# A nanobody on a bacterial ATP synthase delta/epsilon domain

The surface this nanobody covers is a largely hydrophobic patch of β-strands, bordered by polar and charged loops. It belongs to the target, a bacterial protein containing the N-terminal domain of the ATP synthase F1 delta/epsilon subunit. All structures and changes in binding described here are predictions, not measurements.

Target sequence: MGMKVKIVSPSKKIFEGEAVSLLVNTEVGETEILEKHAKLMAIIKGKIKIKEQNGNENIFELKDKKGLIQVDNQEITIFVM

Starting nanobody: QVQLQESGGGLVQAGGSLRLSCAASGRTFSIYVFGWFRQAPGTEREFVAAINWRSGFTYYADSVKGRFTISIDKAKNTVYLQMNSLKPEDTAVYYCAAIGLEGSDSYTWYWGQGTQVTVSS

In silico complex, binder last:
């Protein structure tokens, strides 16, 4: 029913869950990813905002780090650098 | 567990071309993504291009789109960066990078030592 989202760092899994929307910041600016978004691989920075079906919102800050986001067929993985 | 070795850097005139290579060795079956990054003096390391090892899907920074092409040779565990129409602004140390999956929820970023590309006007 939504997108499967995983945020991982070299040392641990930061988040794993389902989302109805994901908001990230790429080179072209703030980018919202919804269900059925096209394939995307991009560098992201700053804030990651995850909205879940139950209305919960989770915000993760990359701070001075960057991440590589990969979006494919409603599966989203963010590899923190 | 994965070692990356770049080659192909050098000095080239603006408008010219170079091809960078990055050979991977070690636990190469775990590689998920190859990429290229670059860093000019006094700047942060910036993304250039990436390719998903399994699917072949590519992504490019806007500043190089249309001029640079990333590709892989799976038999040789090698990623390439073909750089055409080079500009002085492309001058940087170019780093090969890879994401290796270590388990279901763990991964490592591997980095090469870098190769210098200098574009003269």
């Amino acid at each position: 029913m939504g997108m499967k989202v995983k945020i991982v760092s070299p040392s641990k899994k930061i988040f794993e869950g389902e989302a109805v929307s994901l908001l990230v910041n790429t080179e072209v600016g703030e980018t919202e990813i919804l269900e059925k978004h096209a394939k995307l691989m991009a560098i992201i920075k700053g804030k990651i905002k995850i909205k879940e079906q139950n209305g919960n919102e989770n915000i993760f800050e990359l701070k001075d780090k960057k991440g590589l986001i990969q979006v494919d067929n409603q599966e989203i993985t963010i590899f923190v650098m | 567990q994965v070692q990356l070795q770049e080659s192909g850097g050098g000095l080239v005139q603006a408008g010219g071309s170079l091809r960078l290579s990055c050979a991977a060795s070690g636990r190469t079956f775990s590689i998920y993504v190859f990429g290229w990054f670059r860093q000019a003096p006094g700047t942060e390391r910036e993304f250039v291009a990436a390719i998903n090892w399994r699917s072949g899907f590519t992504y490019y920074a806007d500043s190089v789109k249309g001029r640079f092409t990333i590709s892989i040779d799976k038999a040789k565990n090698t990623v390439y960066l073909q750089m055409n129409s080079l500009k002085p602004e492309d001058t940087a140390v170019y780093y090969c990078a890879a994401i290796g999956l270590e388990g279901s929820d763990s991964y490592t970023w591997y980095w090469g030592q870098g190769t210098q590309v200098t574009v003269s006007s």

Numbering runs sequentially along each chain, without an antibody scheme. Each variant is compared with the parent, the best design so far. Swaps are always in the binder, and the residues named as their contacts are the target's.

## CDR3 and the Val8 strand

The first variant combines p.Gly100Ala and p.Asp105Gln in CDR3. Gly100 has no lasting contact, while Asp105 forms salt bridges with Lys6 and Lys13 near the like-charged Glu16. Predicted binding is unchanged. Neither new residue engages the target, so those salt bridges seem dispensable, perhaps offset by repulsion.

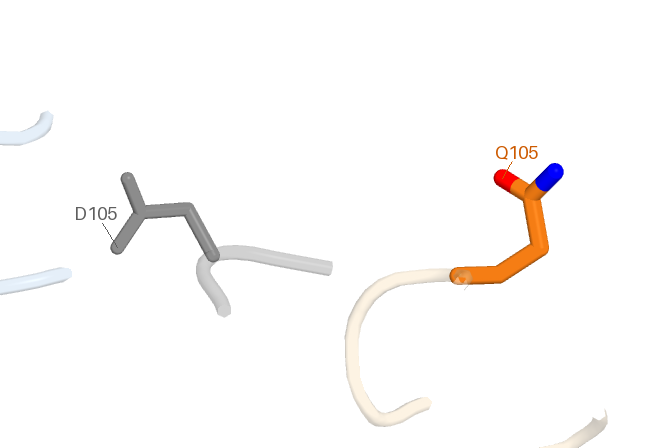
The p.Asp105Gln site, with the old side chain gray, the new one orange and no target residue (blue in other close-ups) near enough to draw. These views use one predicted model apiece and draw its polar contacts as dashes; the description keeps to bonds found in a majority of the models.

Next come p.Tyr32Phe in CDR1 and p.Tyr107Leu in CDR3. Tyr32 hydrogen-bonds to Gln70 and rests on Phe79; Tyr107 covers Val8, Ser9, Pro10 and Phe79 and hydrogen-bonds to the backbone of Val8 and Val80. The pair is computed to be unfavorable. The variant cannot be placed reliably, so blaming the missing hydroxyls is conjecture.

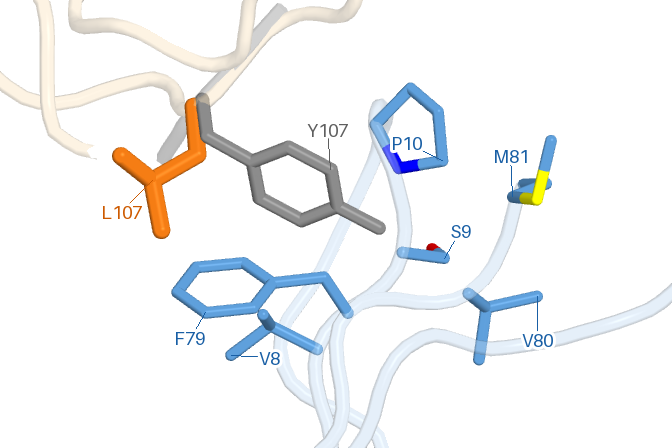
The p.Tyr107Leu swap, overlaid on the parent's pose near target Val8, Pro10, Phe79 and Val80.

## CDR2 and the Met41 strand

In CDR2, p.Phe57Leu and p.Tyr59Ala replace rings lying on Lys39, Leu40 and Met41, and on Met41 and Ala42, respectively. The result is a predicted gain, and this variant becomes the parent. Leu57 keeps Lys39 and Ala59 keeps Met41. Despite the reduced contact, smaller side chains may let the binder sit more comfortably, though neither swap can be credited alone.

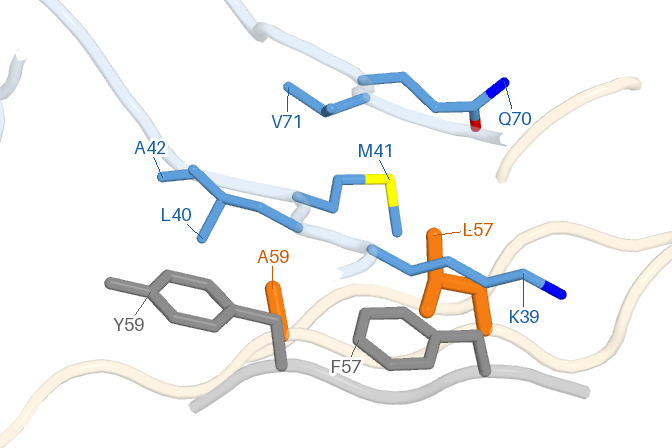
The p.Phe57Leu and p.Tyr59Ala swaps beside target Lys39, Leu40, Met41 and Ala42.

The swap p.Ala59Phe, at the Met41 contact, comes with p.Ser106Asn in CDR3, where serine grazes Ser9 and Pro10. Predicted binding is much weaker. No dependable pose emerges, leaving crowding at position 59 a tentative explanation.

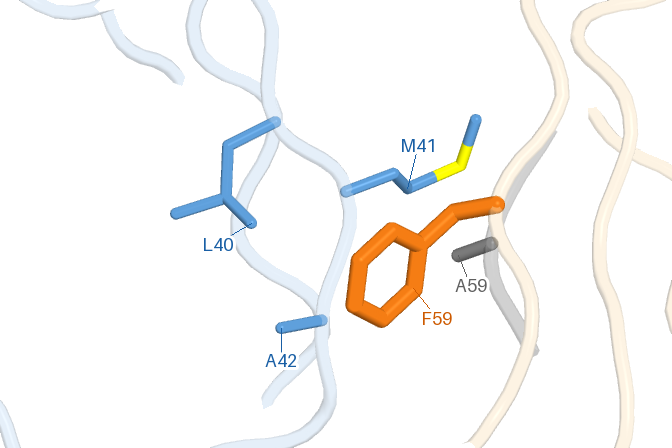
The p.Ala59Phe swap near target Leu40, Met41 and Ala42.

With p.Asn52Ser and p.Leu101Phe, the residues replaced are a CDR2 hydrogen-bond partner of Gln70 and a CDR3 leucine brushing Phe79. The variant ties with the parent in silico. Ser52 keeps the bond and touches Met41, while Phe101 finds no regular partner. Another small polar residue apparently serves at 52.

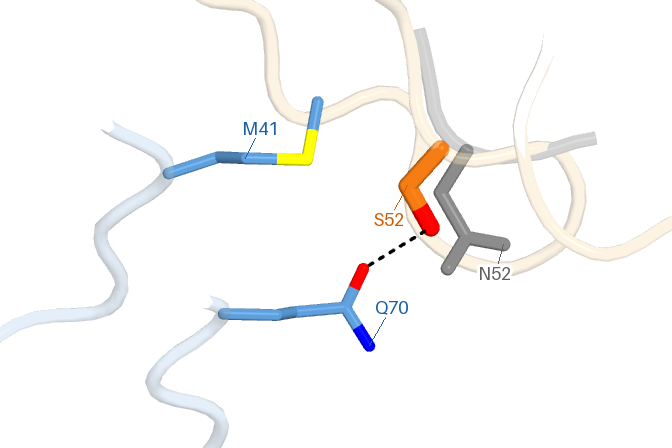
The p.Asn52Ser swap with target Met41 and Gln70.

The swap p.Ile51Trp, at a CDR2 residue skimming Met41, accompanies p.Tyr107Leu, at the ring covering Val8 through Pro10. This variant underperforms in silico. The binder repositions, with Trp51 still marginal and Leu107 touching only Val8 and Phe79. Losing the tyrosine's reach and backbone hydrogen bonds plausibly outweighs a new salt bridge between binder Lys65 and target Glu27.

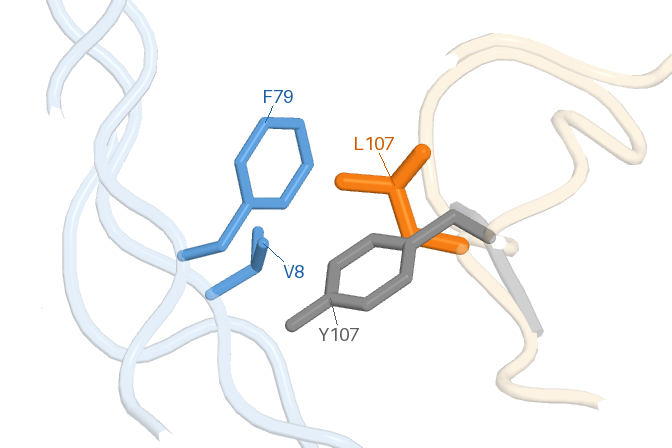
The p.Tyr107Leu swap near target Val8 and Phe79, with the parent overlaid on the new pose.

## Around Gln70 and Met41

The swaps p.Tyr32Gln and p.Ala59Leu alter the ring spanning Gln70 and Phe79 and the methyl against Met41. Together they are predicted to weaken binding. In a displaced pose, Gln32 only grazes Gln70 and Leu59 moves to Ile43. The missing ring and the added bulk could each contribute.

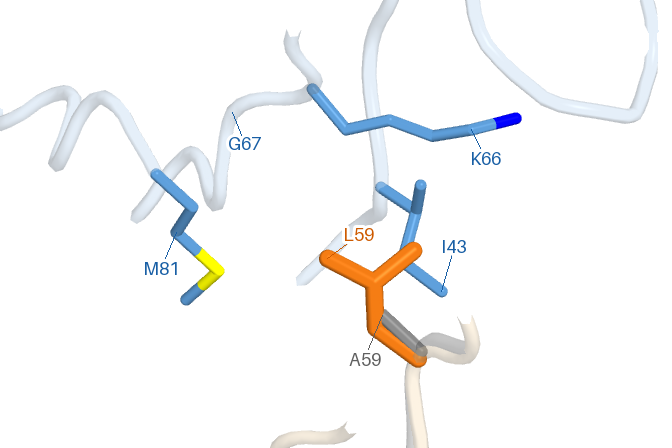
The p.Ala59Leu swap near target Ile43, Lys66 and Met81, with the parent overlaid on the new pose.

Both hydrogen-bond partners of Gln70 change in p.Tyr32Phe with p.Asn52Pro. The outcome is a predicted loss. Phe32 lies against Gln70 and Phe79, and Pro52 against Met41, but neither side chain can hydrogen-bond, probably leaving the target's amide unsatisfied.

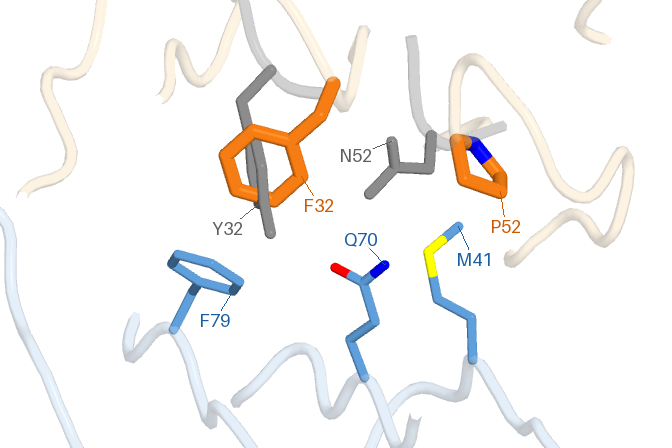
The p.Tyr32Phe and p.Asn52Pro swaps around target Met41, Gln70 and Phe79.

Another variant pairs p.Ala50Ile, at a faint CDR2 contact with Met41, and p.Trp109Ile, where a CDR3 indole rests on Met81. It is computed to be unfavorable. Ile50 reaches Met41, Ile43 and Leu68, and Ile109 keeps Met81, while binder Ala59 loses Met41. Crowding at 50 or the smaller surface at 109 might be responsible.

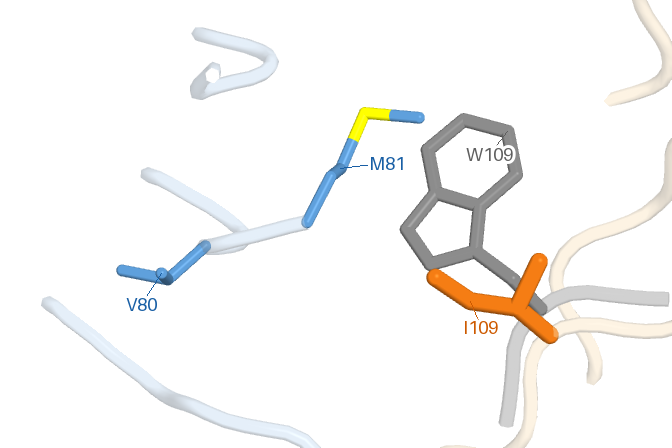
The p.Trp109Ile swap beside target Val80 and Met81.

The swaps p.Tyr32Arg and p.Ala59Tyr revisit the Gln70 and Phe79 contact and the Met41 contact. Predicted binding is weaker. Tyr59 regains Ala42, but Arg32 disengages and binder Asn52 loses its bond to Gln70. A flexible, charged chain seems a poor substitute for a ring on Phe79.

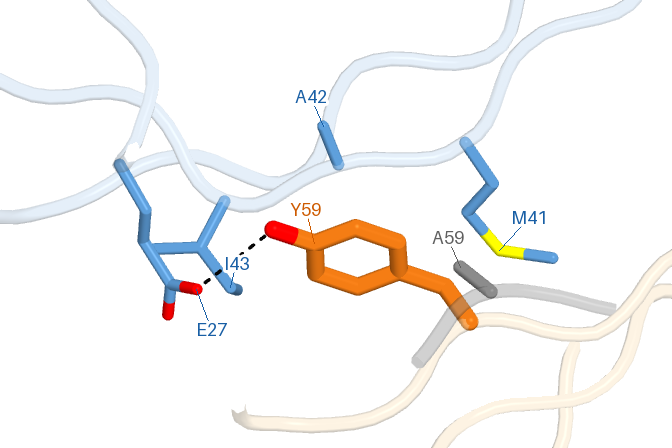
The p.Ala59Tyr swap near target Glu27, Met41, Ala42 and Ile43.

The reversion p.Leu57Phe, at the Lys39 contact, comes with p.Ser104Thr in CDR3, where serine brushes Lys6. The variant underperforms in silico. Phe57 again spans Lys39, Leu40 and Met41, while Thr104 stays clear of the target. As 104 is peripheral, the ring is the likelier cause.

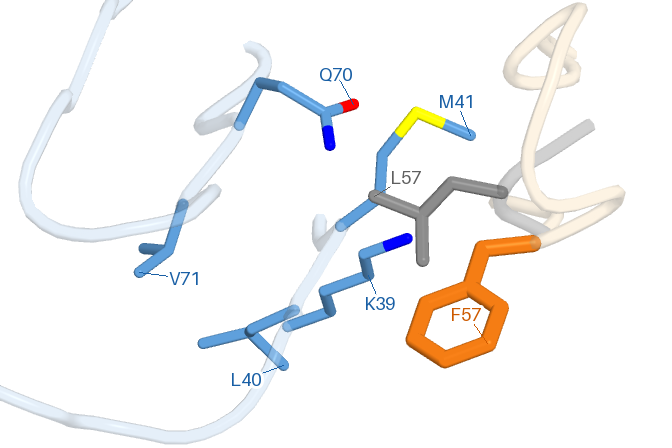
The p.Leu57Phe swap against target Lys39, Leu40 and Met41.

In p.Leu57Met with p.Ala59Leu, the residues touching Lys39 and Met41 are replaced together. This brings a predicted loss. Met57 adds Met41 and Leu59 adds Ala42, but binder Asp62 loses a backbone hydrogen bond with target Glu27. Longer side chains may prop this edge of the binder away.

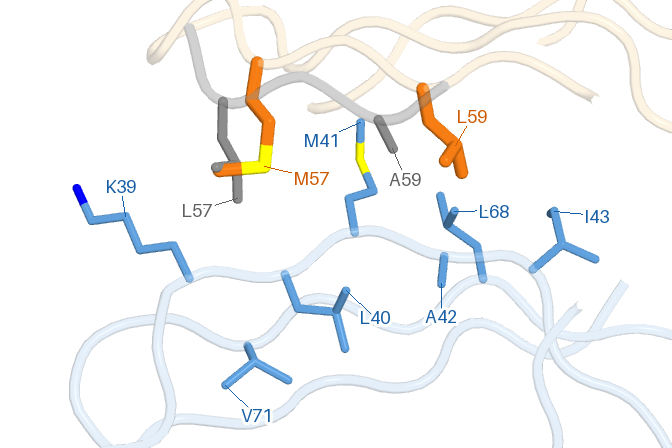
The p.Leu57Met and p.Ala59Leu swaps near target Lys39, Met41 and Ala42.

The swap p.Ile31Val trims a CDR1 residue without lasting contacts, while p.Ala59Tyr enlarges the one on Met41. The pair is predicted to weaken binding. Val31 remains unengaged and Tyr59 covers Met41 and Ala42, so suspicion falls mainly on bulk at 59.

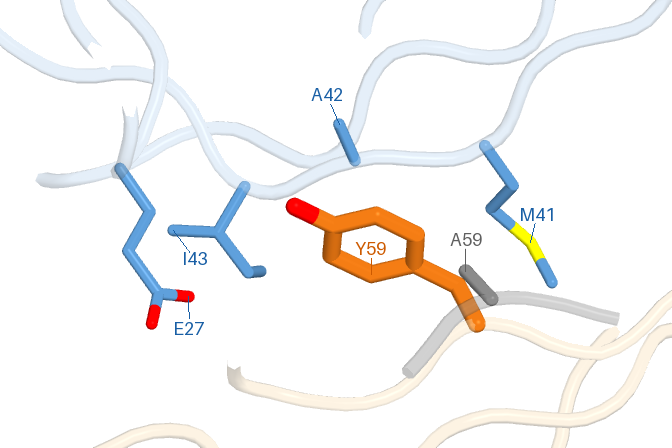
The p.Ala59Tyr swap with target Glu27, Met41, Ala42 and Ile43.

## Phe79 and its neighbors

The swaps p.Leu57Tyr and p.Tyr107Asp change the Lys39 contact and the ring over Val8 and Phe79. They are computed to be unfavorable. The binder settles differently, with Tyr57 on Lys39 and Leu40 and Asp107 salt-bridged to Lys6. An exposed charge pair probably cannot replace the lost hydrophobic cover.

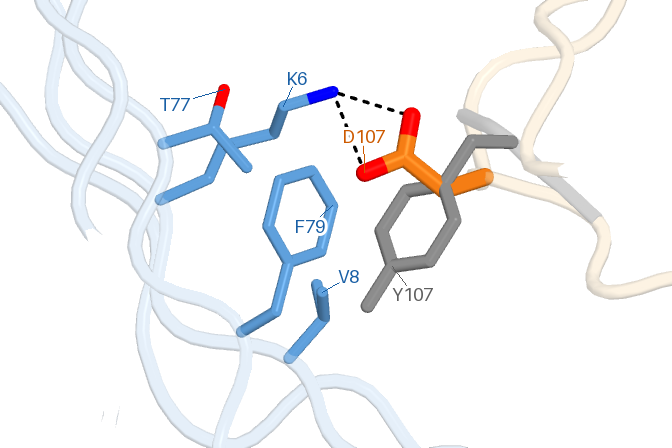
The p.Tyr107Asp swap near target Lys6, Val8 and Phe79, with the parent overlaid on the new pose.

The hydrogen-bond partners of Gln70 change again with p.Tyr32His and p.Asn52Asp. Predicted binding holds steady. Both new residues bond to Gln70, His32 still lies on Phe79, and Asp52 touches Met41. A polar ring and a short acceptor appear to preserve the needed chemistry.

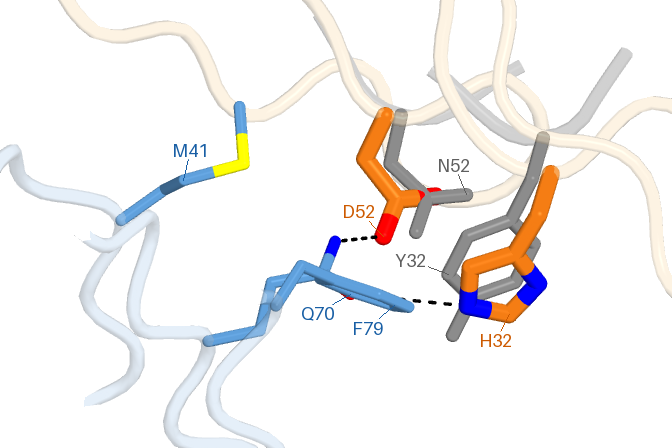
The p.Tyr32His and p.Asn52Asp swaps around target Met41, Gln70 and Phe79.

Next, p.Trp53Arg replaces an unengaged CDR2 residue and p.Trp109Tyr replaces the indole on Met81. The computed effect is neutral. Arg53 stays free, while Tyr109 meets Ser9, Pro10 and Val80 and hydrogen-bonds to the Val80 backbone, which may compensate for leaving Met81.

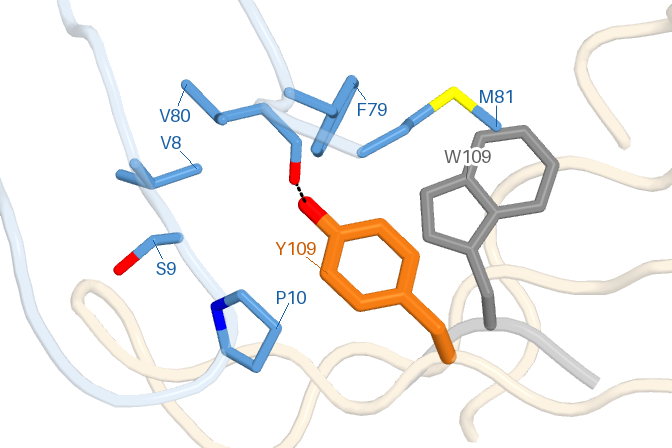
The p.Trp109Tyr swap near target Ser9, Pro10, Val80 and Met81.

The swap p.Tyr32Phe, at the Gln70 and Phe79 contact, now accompanies p.Ser104Tyr, at the light touch on Lys6. Predicted binding is weaker. Phe32 keeps only Phe79 and Tyr104 finds no partner. The lost hydrogen bond is a plausible cause, although a cost at 104 cannot be excluded.

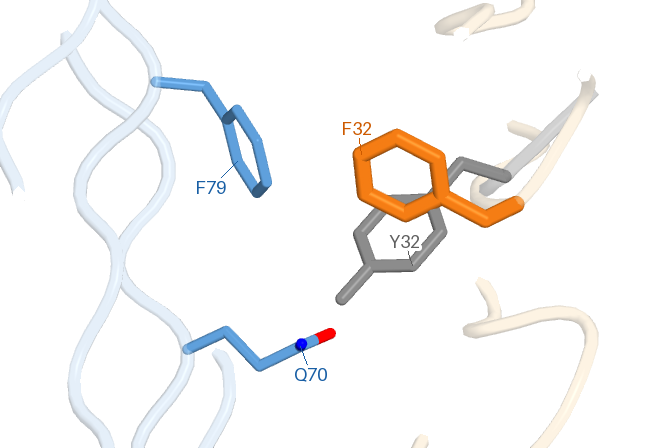
The p.Tyr32Phe swap beside target Gln70 and Phe79.

The swap p.Ala59Gly removes the methyl against Met41, while p.Ile99Phe changes a CDR3 residue resting on Phe79. The predicted gain is large, and this variant becomes the parent. Phe99 spans Val8 and Phe79, and Gly59 only skims Met41. Binder Val33, Phe47 and Ala50 gain contact with Phe79, Leu68 and Met41, respectively. Clearance at 59 and a larger ring at 99 may jointly improve the fit. Binder Tyr32 loses its bond to Gln70, so that bond is not essential in this arrangement.

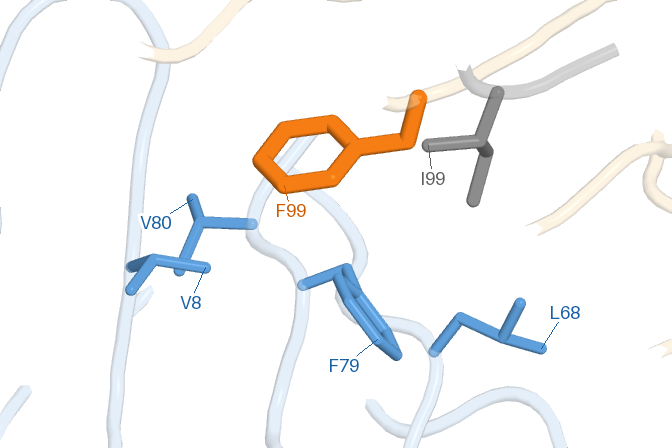
The p.Ile99Phe swap among target Val8, Leu68, Phe79 and Val80.

In CDR3, p.Tyr107Ile comes with p.Thr108Lys. In this parent, Tyr107 touches Val8 and pairs backbone to backbone with Ser11, while Thr108 grazes Pro10. The variant underperforms in silico. Ile107 keeps Val8 but loses the Ser11 bond, and Lys108 is unengaged. Binder Phe99 leaves Val8 and binder Trp109 loses a bond to the Val80 backbone, suggesting a disturbed loop.

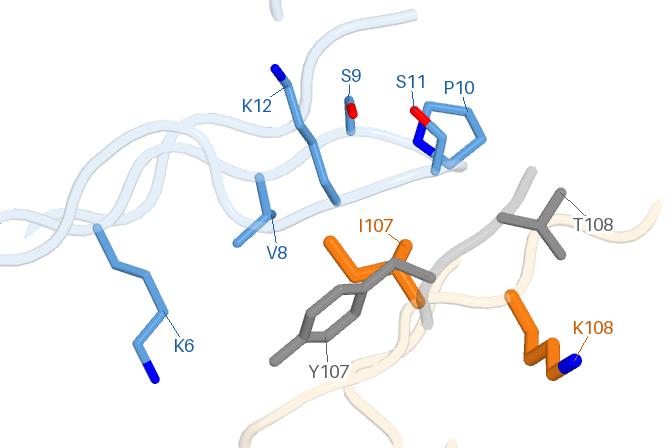
The p.Tyr107Ile and p.Thr108Lys swaps near target Val8, Pro10 and Ser11.

## The interface as a whole

The best design carries p.Phe57Leu, p.Tyr59Gly and p.Ile99Phe relative to the start. Its predicted binding is much stronger, with moderate confidence in the modelled interface.

Final nanobody: QVQLQESGGGLVQAGGSLRLSCAASGRTFSIYVFGWFRQAPGTEREFVAAINWRSGLTGYADSVKGRFTISIDKAKNTVYLQMNSLKPEDTAVYYCAAFGLEGSDSYTWYWGQGTQVTVSS

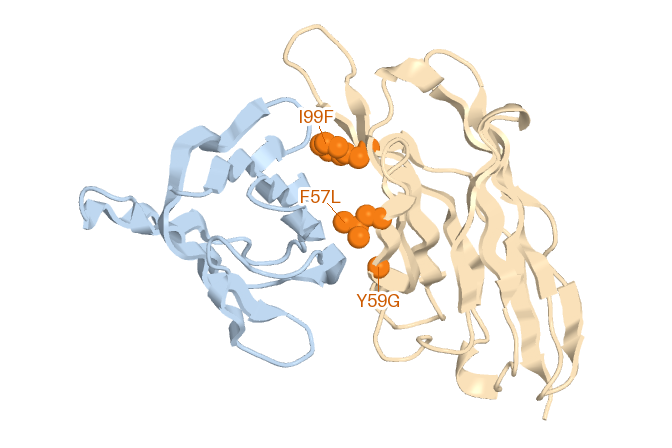
The final complex, with the target pale blue, the binder pale orange and side chains that differ from the start as orange spheres.

Because every variant combines swaps, single-position preferences remain inferences. The predictions favor hydrophobic cover of target Val8, Phe79 and Met81, supplied by binder Phe99, Tyr107 and Trp109 with Tyr32 and Val33. Framework Phe37 and Phe47 extend that cover over target Met81, Ile43 and Leu68. At binder position 32 they favor a polar ring, tyrosine or histidine, and at 52 a small hydrogen-bonding partner for target Gln70. Tyrosine appears tolerated at 109.

Along target Lys39 to Ala42, the predictions favor leaving room, with binder alanine at 50, leucine at 57 and glycine or alanine at 59. They argue against rings or longer chains at these positions, against removing the ring at 107, and against trading the central hydrophobic fit for salt bridges at the rim.